# Reading a nanobody interface on a RelE/ParE toxin

## The starting interface

The starting design is a nanobody that rests its CDR2 and CDR3 loops against a mostly helical surface of the target, a type II toxin-antitoxin system RelE/ParE family toxin from Opitutaceae. All structures here are modelled, and every verdict on binding is a prediction drawn from them rather than a measurement.

Target sequence: MTGKPVVALAIVSEDVQNAYDYFSARLPEGGDRFLDRYFETTDRIAINPWSYPVKFDDYHRALIPRSDFAIYYFQEKTRSVVVAVIHARRNPRLILNLARGRR

Starting nanobody: QVQLVESGGGLVQPGGSLRLSCAASGFTVSDYNMAWFRQAPGKEREGVSWLFGGEGIITYVDSVKDRFTISRHNANNTVYLQMNMLKPEDTAIYYCAALARRRSGTGAEYFDYWGQGTQVTVSS

Predicted structure:
């Protein structure tokens, strides 16, 4: 088996939208480049969900290259579920509370 | 053969609603990044809404956020755009577009497949 698919909670679309808008306002094609890196990262999660360390409870953190954002996800038996895409340096307690509230 | 067919356009009063449909054949919509674009007279074609692959990430251009909703119905291989609180500035030809999931990007130049377009006119 070649890994397992990645899905995202509906609310994660707002996280991705915020990051997309942030980079689009600052850099030529910045939003599109962010999306490229985001999906490259989720492709790695799909190939091997253990590629990134567990940080809290059962949540993994995958840093998105050159963006200061991180993907937070947890594993289910047949898929990985993205629960948040947020700034990597935010308070860990706030991140945990956010993830729990979305789950 | 890949094909995208839009429907649901028409004439509507300001504040009204329309639902656009994009029926796809020759590929599975969940395997592609699907998008709606629009082009108003005298303006460049602009992105409206995007639904990215099997992950289900959705984004909108700011001017339609909270008024338009993109959705996907895998059973009939169709993507929809529910347009509420329509304004005269939403008047345009609306196009459905598809991009292979392993690539990303929001600009029209990235999209491989296009429908013929459906006219939406918002006028009193």
């Amino acid at each position: 088996m070649t890994g397992k698919p990645v899905v995202a909670l509906a609310i994660v679309s707002e996280d991705v939208q915020n990051a997309y808008d942030y980079f689009s306002a600052r850099l030529p094609e910045g939003g599109d480049r962010f999306l490229d890196r985001y999906f490259e990262t989720t492709d790695r999660i799909a190939i091997n969900p253990w590629s990134y360390p567990v940080k809290f409870d059962d949540y993994h953190r995958a840093l998105i290259p050159r963006s200061d954002f991180a993907i937070y996800y947890f594993q289910e038996k047949t898929r990985s579920v993205v629960v948040a895409v947020i700034h990597a340096r935010r308070n860990p307690r706030l991140i945990l509370n956010l993830a729990r509230g979305r789950r | 053969q890949v094909q995208l067919v839009e429907s649901g356009g028409g004439l509507v009063q300001p504040g009204g609603s329309l639902r656009l449909s994009c029926a796809a054949s020759g590929f599975t919509v969940s395997d592609y990044n699907m998008a709606w674009f629009r082009q108003a007279p005298g303006k460049e074609r602009e992105g409206v809404s995007w639904l990215f692959g099997g992950e289900g990430i959705i984004t909108y251009v700011d001017s339609v956020k909270d008024r338009f909703t993109i959705s996907r119905h895998n059973a009939n291989n169709t993507v929809y755009l529910q347009m509420n609180m329509l304004k005269p500035e939403d008047t345009a030809i609306y196009y459905c577009a598809a991009l292979a999931r392993r690539r990303s990007g929001t600009g029209a130049e990235y999209f491989d497949y296009w429908g013929q377009g459906t006219q939406v006119t918002v006028s009193s």

Residues are numbered sequentially along each chain, not by an antibody scheme. Substitutions are always in the binder, and each design is built on, and compared with, the current lead, the best so far.

In CDR2, Phe52 lies against target Leu35 and Phe39, while Ile57 nestles among target Ala8, Val12, Val16 and Tyr38. Binder Glu55 hydrogen-bonds to target Tyr38 and Thr42 and pairs backbone to backbone with Ala8. In CDR3, Ser104 and Thr106 hydrogen-bond to target Asp36 and Asp32, respectively. The binder's framework meets target Gln17.

## The CDR2 and CDR3 loops

What does R103Y + G105R do to the starting design? Predicted affinity is lower. The nanobody shifts to another pose, where its Arg105 hydrogen-bonds to target Gln17 and its Tyr103 only grazes target Tyr20 and Leu35. Gly105 formerly brushed target Asp36, but the new positive charge forms no salt bridge there.

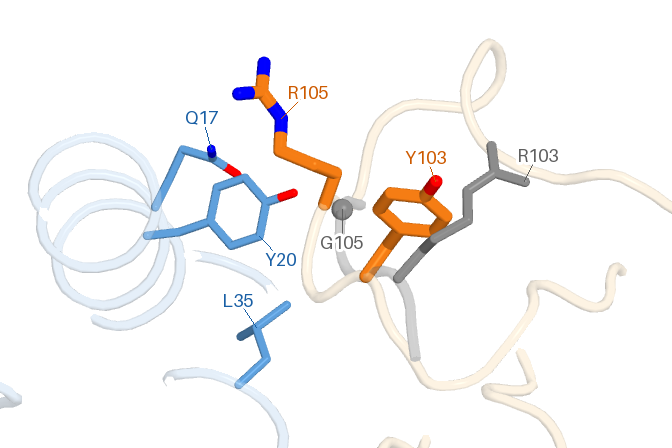
R103Y + G105R near target Gln17, Tyr20 and Leu35, with the old binder laid onto the new pose (old side chains gray, new ones orange, target residues blue). In every panel, a dashed line is a polar contact in that particular model; the text counts only contacts that most of the models share.

How does I58K + R103Y fare? The calculation strongly disfavors it. Binder Ile58 had a backbone hydrogen bond to target Ser13, and Arg103 had no stable partner. Lysine could make the same backbone bond, but no reliable pose emerges, so the cause is unclear.

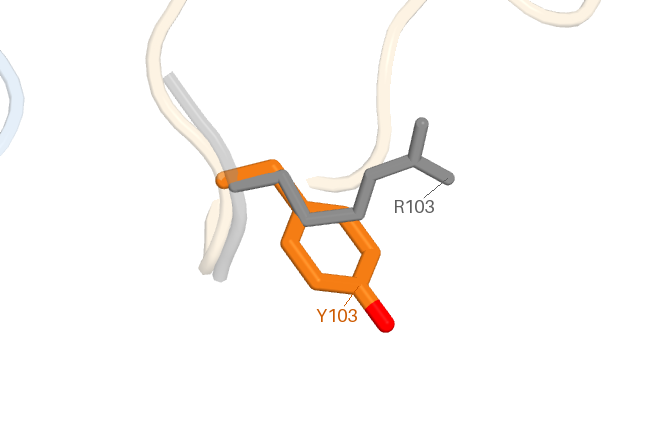
R103Y, with the variant laid onto the earlier pose and no target residue near enough to draw.

What about G56T + I57T? By the model, this design is far less likely to bind, and it cannot be placed with confidence. Binder Ile57 sat in a largely nonpolar patch that may suit polar threonine poorly. Replacing Gly56, which skimmed target Ser13, could also restrict the loop's shape.

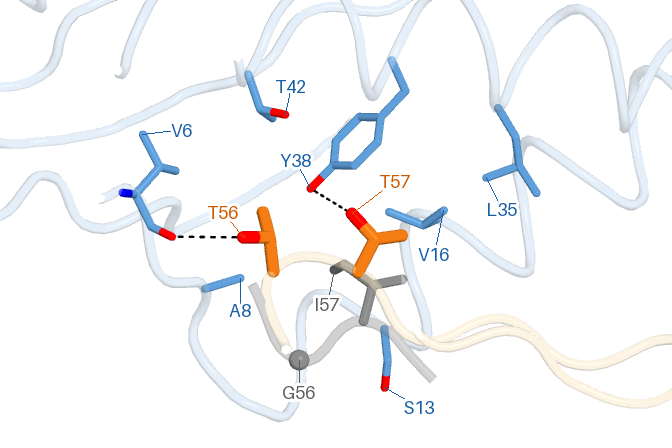
G56T + I57T, shown with target Ala8, Ser13, Val16 and Tyr38.

Where does G54S + E55Q lead? To much lower predicted affinity, with no dependable pose. Binder Gly54 lay lightly against target Val6 and Val7, beside the bonds made by Glu55. Serine might crowd or strain this turn, though the pair of changes leaves that unproven.

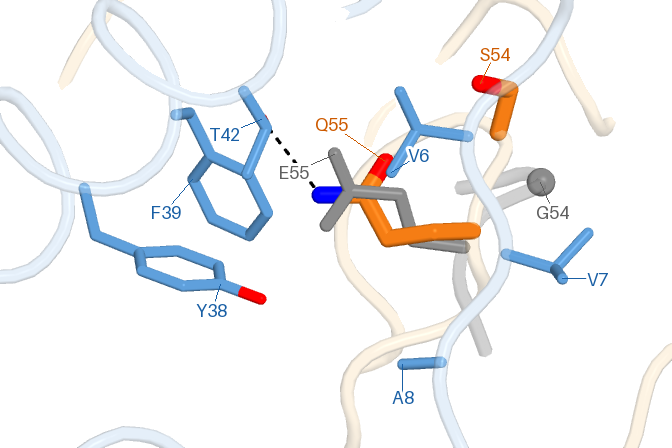
G54S + E55Q beside target Val6, Val7, Ala8, Tyr38 and Thr42.

How does the model judge E55Q + I58K + G105R? It favors the design, which becomes the current lead. Binder Gln55 keeps the hydrogen bonds to target Tyr38 and Thr42 and now leans on the Tyr38 side chain; a neutral amide may suit this uncharged site. Binder Lys58 retains the backbone bond to target Ser13, and Arg105 forms a salt bridge with target Asp36.

The gains apparently outweigh losing the contacts of binder positions 55 and 57 with target Ala8, and a hydrogen bond from binder Ser104 to target Asp36. Each substitution has already appeared in a disfavored design, so context matters and none earns sole credit.

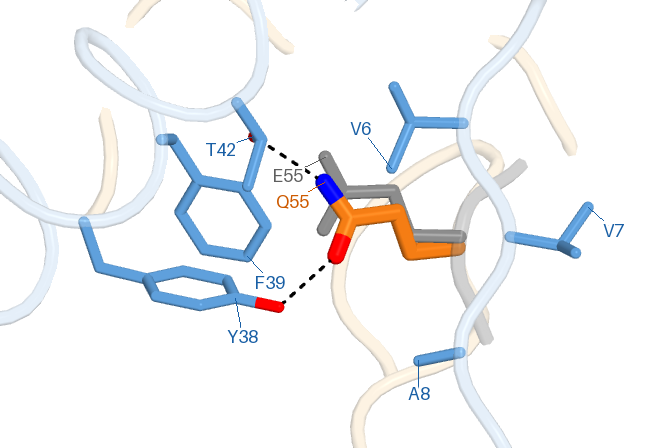
E55Q among target Val6, Ala8, Tyr38, Phe39 and Thr42.

## Around target Leu35 and Phe39

What follows from F52V + S104I + R105T? Predicted affinity drops sharply and the pose changes. Binder Val52 still touches target Phe39 but not Leu35, and Ile104 sits on target Val16 and Leu35, away from Ser104's backbone bond to Asp36. Short, neutral Thr105 cannot replace the arginine's salt bridge, a plausible part of the cost.

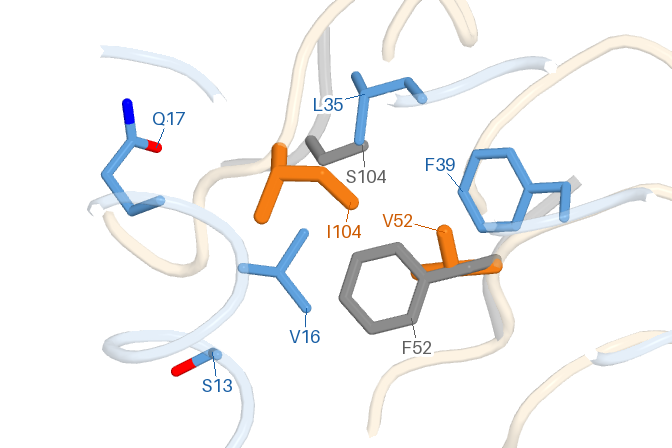
F52V + S104I near target Val16, Leu35 and Phe39, with the old binder laid onto the new pose.

And Y32A + R103Y + S104T? This design is heavily disfavored by the calculation. Binder position 32 has no lasting target contact before or after. In an altered pose, binder Tyr103 meets target Tyr20 rather than skimming Asp36, and Thr104 meets target Val16 rather than Leu35, Asp36 and Phe39. Both replacements of Ser104 accompany a shifted pose, hinting that branched side chains fit awkwardly there.

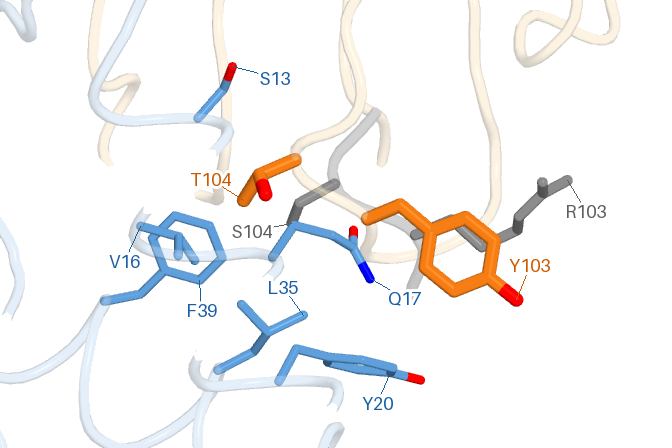
R103Y + S104T near target Val16, Tyr20, Leu35 and Phe39, with the old binder laid onto the new pose.

What happens with N33T + F52R? Binding is more likely, by the model, and both substitutions carry forward. Binder Arg52 gives up target Leu35 but stays on Phe39, where its long, flat-tipped side chain can rest against the ring. Binder Ser104 regains its hydrogen bond to target Asp36, while Ile57 leaves target Val12. Position 33 makes no steady contact either way, and these changes do not clearly explain the gain.

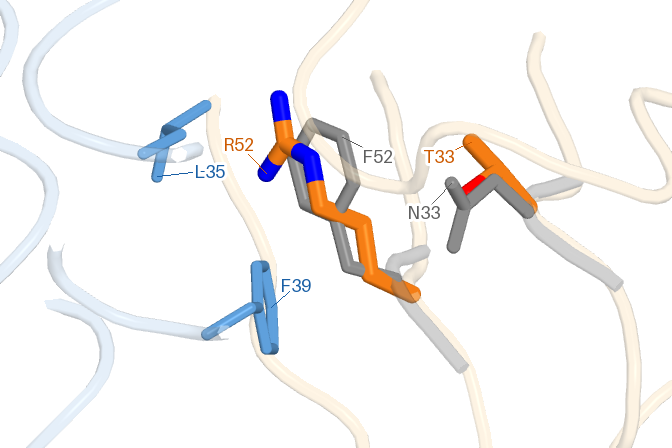
N33T + F52R, shown with target Leu35 and Phe39.

How does L99A + R103Y compare? Predicted affinity is higher, making this the current lead. Binder Arg103 had come to lie on target Phe39 and form a salt bridge with Asp43; tyrosine keeps only the Phe39 contact, ring against ring. Binder Arg105 gains contact with target Asp32, while Ser104 loses target Leu35 and its hydrogen bond to Asp36. Position 99 stays clear of the target, so any contribution is probably indirect, perhaps through loop shape.

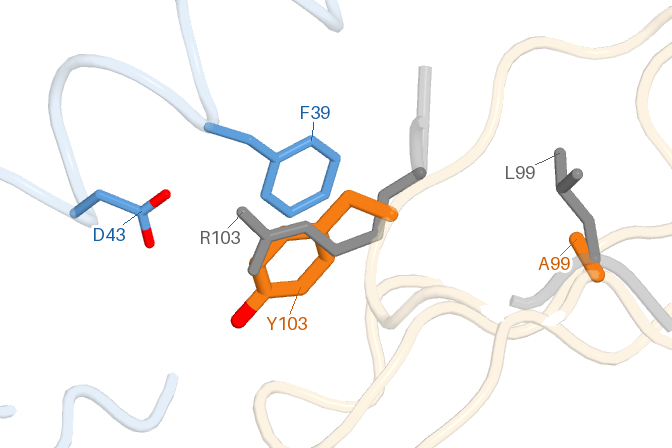
L99A + R103Y, shown with target Phe39 and Asp43.

What is the effect of I57R + Y103S? The calculation disfavors it by a wide margin. The binder moves, with Arg57 keeping target Phe39 but losing Val16, and Ser103 leaving Phe39 to hydrogen-bond with target Gln17. Swapping two large, mostly nonpolar side chains for polar ones probably undermines the original fit.

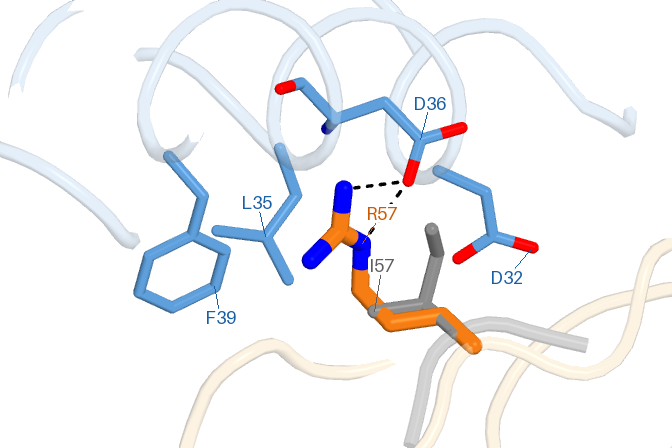
I57R near target Asp32, Leu35, Asp36 and Phe39, with the old binder laid onto the new pose.

## The acidic patch and its neighbors

Where does I57V + K58R + R105K land? Far below the current lead in predicted affinity. In a different pose, binder Val57 trades target Phe39 for Tyr20 and Leu35, and Arg58 leaves target Ser13 for a salt bridge with Glu14 and a backbone bond to Gln17. Binder Arg105 bridged target Glu29 and Asp36, but Lys105 finds no steady partner, suggesting that positive charge alone is not enough.

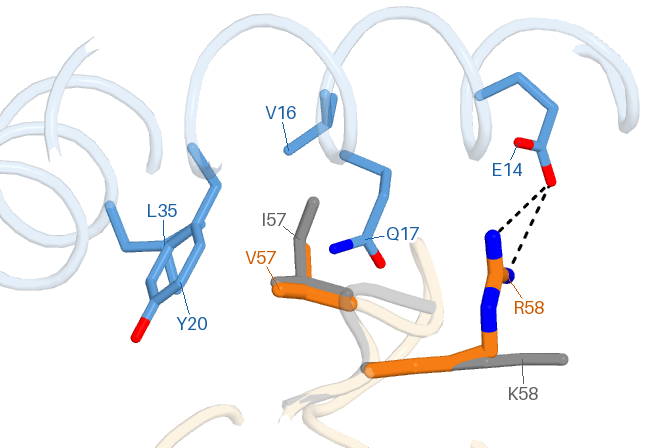
I57V + K58R near target Glu14, Val16, Gln17, Tyr20 and Leu35, with the old binder laid onto the new pose.

What comes of Y103I + R105L? By the model, binding becomes much less likely. Binder Ile103 still touches target Phe39, but nonpolar Leu105 loses the arginine's contacts with target Glu29, Asp32 and Asp36. The missing salt bridges are a likely cause, and added contacts from binder Ile57 and Ser104 do not compensate.

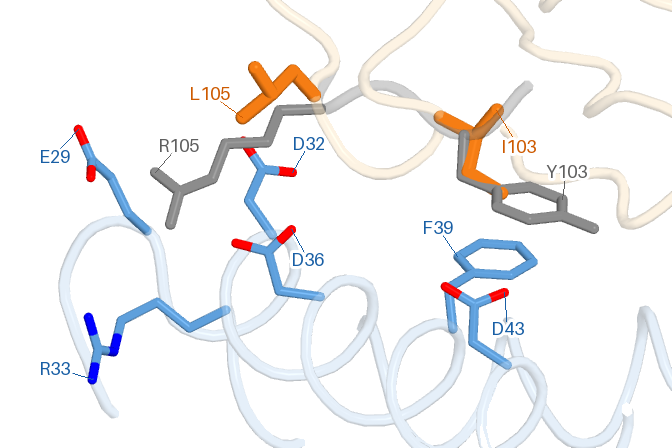
Y103I + R105L with target Glu29, Asp32, Asp36 and Phe39.

How is R52H + Y103L + T106Y rated? Its predicted affinity is far lower. Binder His52 stays on target Phe39, but Leu103 and Ile57 lose that ring. Binder Tyr106 rests on target Tyr20 and Leu35, without threonine's hydrogen bonds to Tyr20 and Asp32. The bulky ring may hold its hydroxyl too far out to replace them.

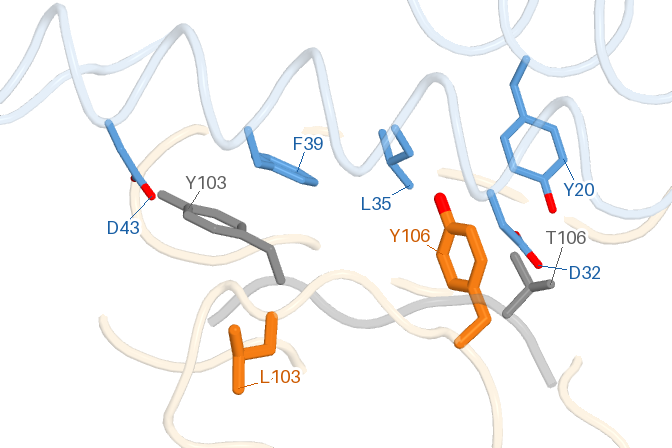
Y103L + T106Y with target Tyr20, Asp32, Leu35 and Phe39.

## The helix faces and the adjoining strand

What does K58P + Y103G bring? The calculation strongly disfavors it and gives no trustworthy pose. Proline lacks a backbone NH and constrains the chain, which could disrupt binder position 58's bond to target Ser13. Glycine also removes the side chain that lay on target Phe39.

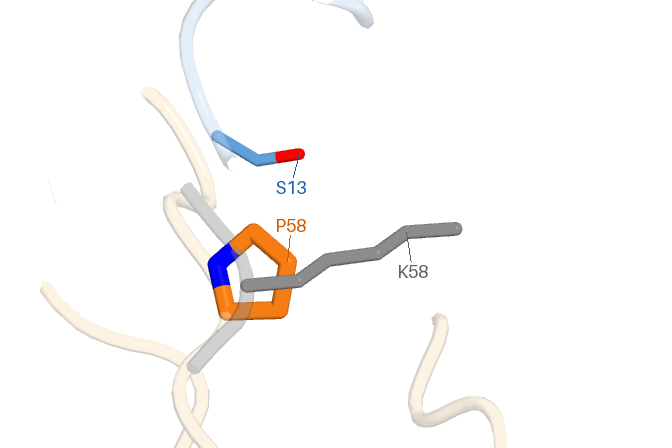
K58P beside target Ser13.

And I57V + K58F? Predicted affinity falls steeply. Yet binder Val57 still touches target Val16 and Phe39, and Phe58 keeps the backbone bond to target Ser13 while adding side-chain contact. The contacts do not account for the drop; valine may simply fill the space less snugly.

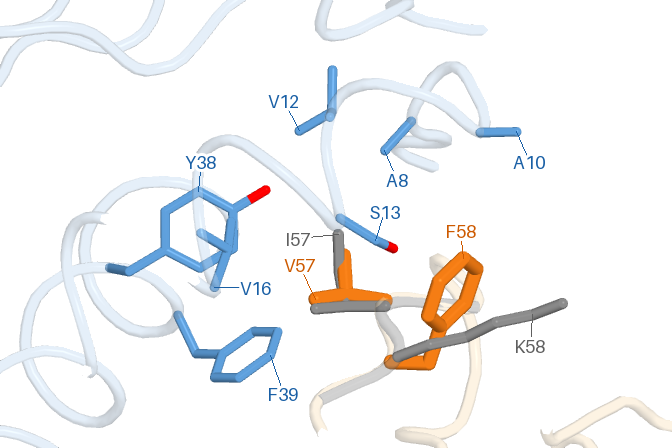
I57V + K58F with target Ser13, Val16 and Phe39.

How does Q55N + Y103S turn out? The model finds it far less likely to bind. The shorter binder Asn55 keeps the hydrogen bond to target Thr42 and restores backbone pairing with Ala8, but loses the bond to Tyr38. Binder Ser103 lets go of target Phe39, and Thr106's hold on target Tyr20 and Asp32 loosens. These losses seem to outweigh gains at binder Ile57 and Ser104.

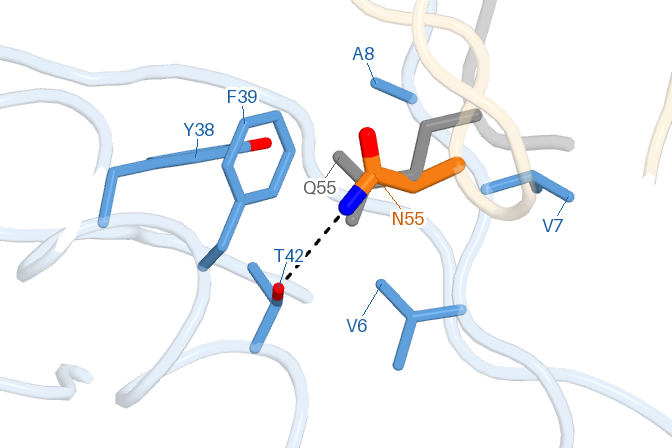
Q55N among target Val6, Val7, Ala8, Tyr38 and Thr42.

What of R52P + Y103S + T106P? It is sharply disfavored by the calculation, and its placement is uncertain. The substitutions remove binder side chains that lay on target Phe39, along with the threonine bonded to target Tyr20 and Asp32. The prolines may also distort both loops.

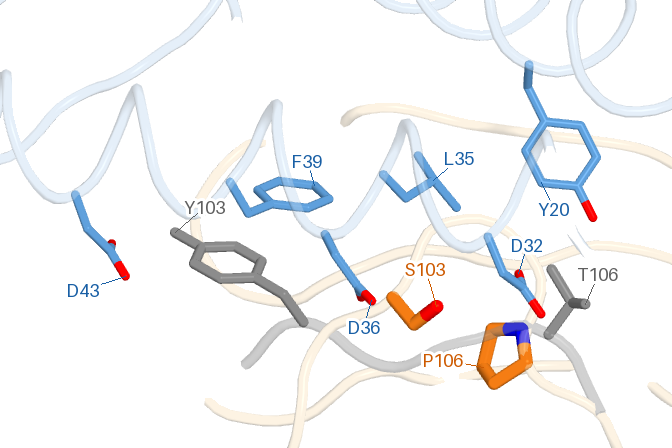
Y103S + T106P near target Tyr20, Asp32 and Phe39, with the variant laid onto the earlier pose.

How does I57L + K58W perform? Predicted affinity is much lower. Binder Leu57 keeps target Val16 but exchanges Phe39 for Tyr38. Binder Trp58 preserves the backbone bond to target Ser13 and spreads over Ser13 and Glu14. As with phenylalanine, extra aromatic contact does not rescue a design that also replaces Ile57.

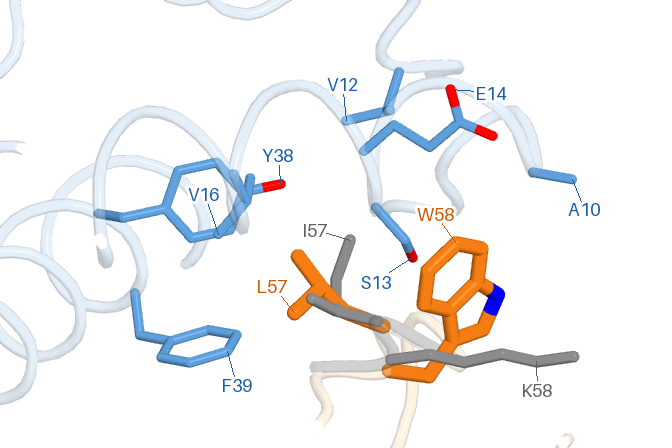
I57L + K58W with target Ser13, Glu14, Val16, Tyr38 and Phe39.

What results from Y103D + R105Y? Binding is far less likely, by the model, and no convincing pose is found. Binder Tyr105 lacks the charge that paired with target Glu29 and Asp36. Binder Asp103 replaces the ring on target Phe39 with a negative charge that nearby acids may repel.

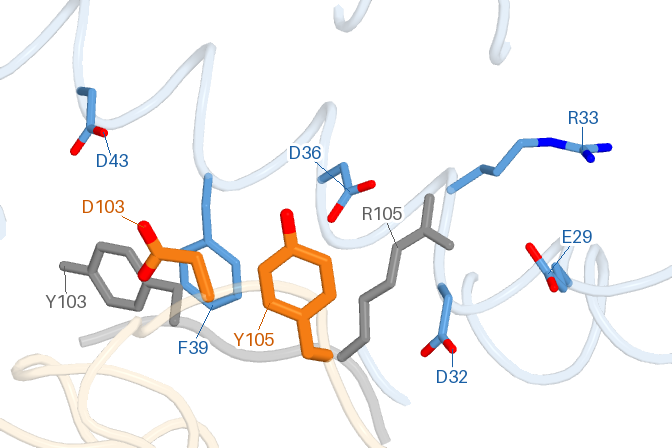
Y103D + R105Y near target Glu29, Asp36, Phe39 and Asp43, with the variant laid onto the earlier pose.

## What this target wants

The best design carries N33T + F52R + E55Q + I58K + L99A + R103Y + G105R. Its interface is confidently modelled, and its predicted affinity is far higher than that of the start.

Final nanobody: QVQLVESGGGLVQPGGSLRLSCAASGFTVSDYTMAWFRQAPGKEREGVSWLRGGQGIKTYVDSVKDRFTISRHNANNTVYLQMNMLKPEDTAIYYCAAAARRYSRTGAEYFDYWGQGTQVTVSS

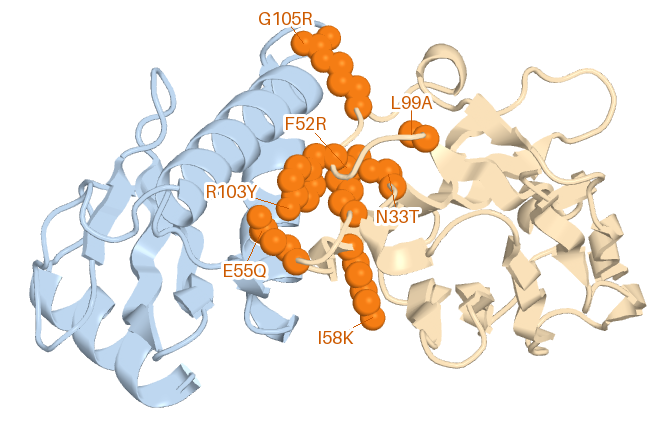
The whole final complex, with the target pale blue, the binder pale orange and side chains that differ from the start as orange spheres.

The predictions favor covering target Phe39 with substantial side chains: binder Arg52, Gln55, Ile57 and Tyr103. Glutamine at 55 also reaches target Tyr38 and Thr42 with hydrogen bonds, and branched, nonpolar Ile57 extends to target Val16. Binder Lys58 and Tyr60 use their backbones to hold target Ser13 and Gln17.

Around this center, the predictions favor positive partners for the target's acids: binder Arg105 for Glu29 and Asp36, Arg102 for Asp43, and Lys65 for Asp21. A compact hydroxyl side chain, binder Thr106, suits target Tyr20 and Asp32.

Since substitutions always came in groups, individual preferences remain inferences. The predictions argue against replacing binder Ile57 or Arg105 even conservatively, shrinking Tyr103 or making it acidic, adding branched side chains at 104, replacing Gly54 or Gly56, and putting proline at the contact positions tried.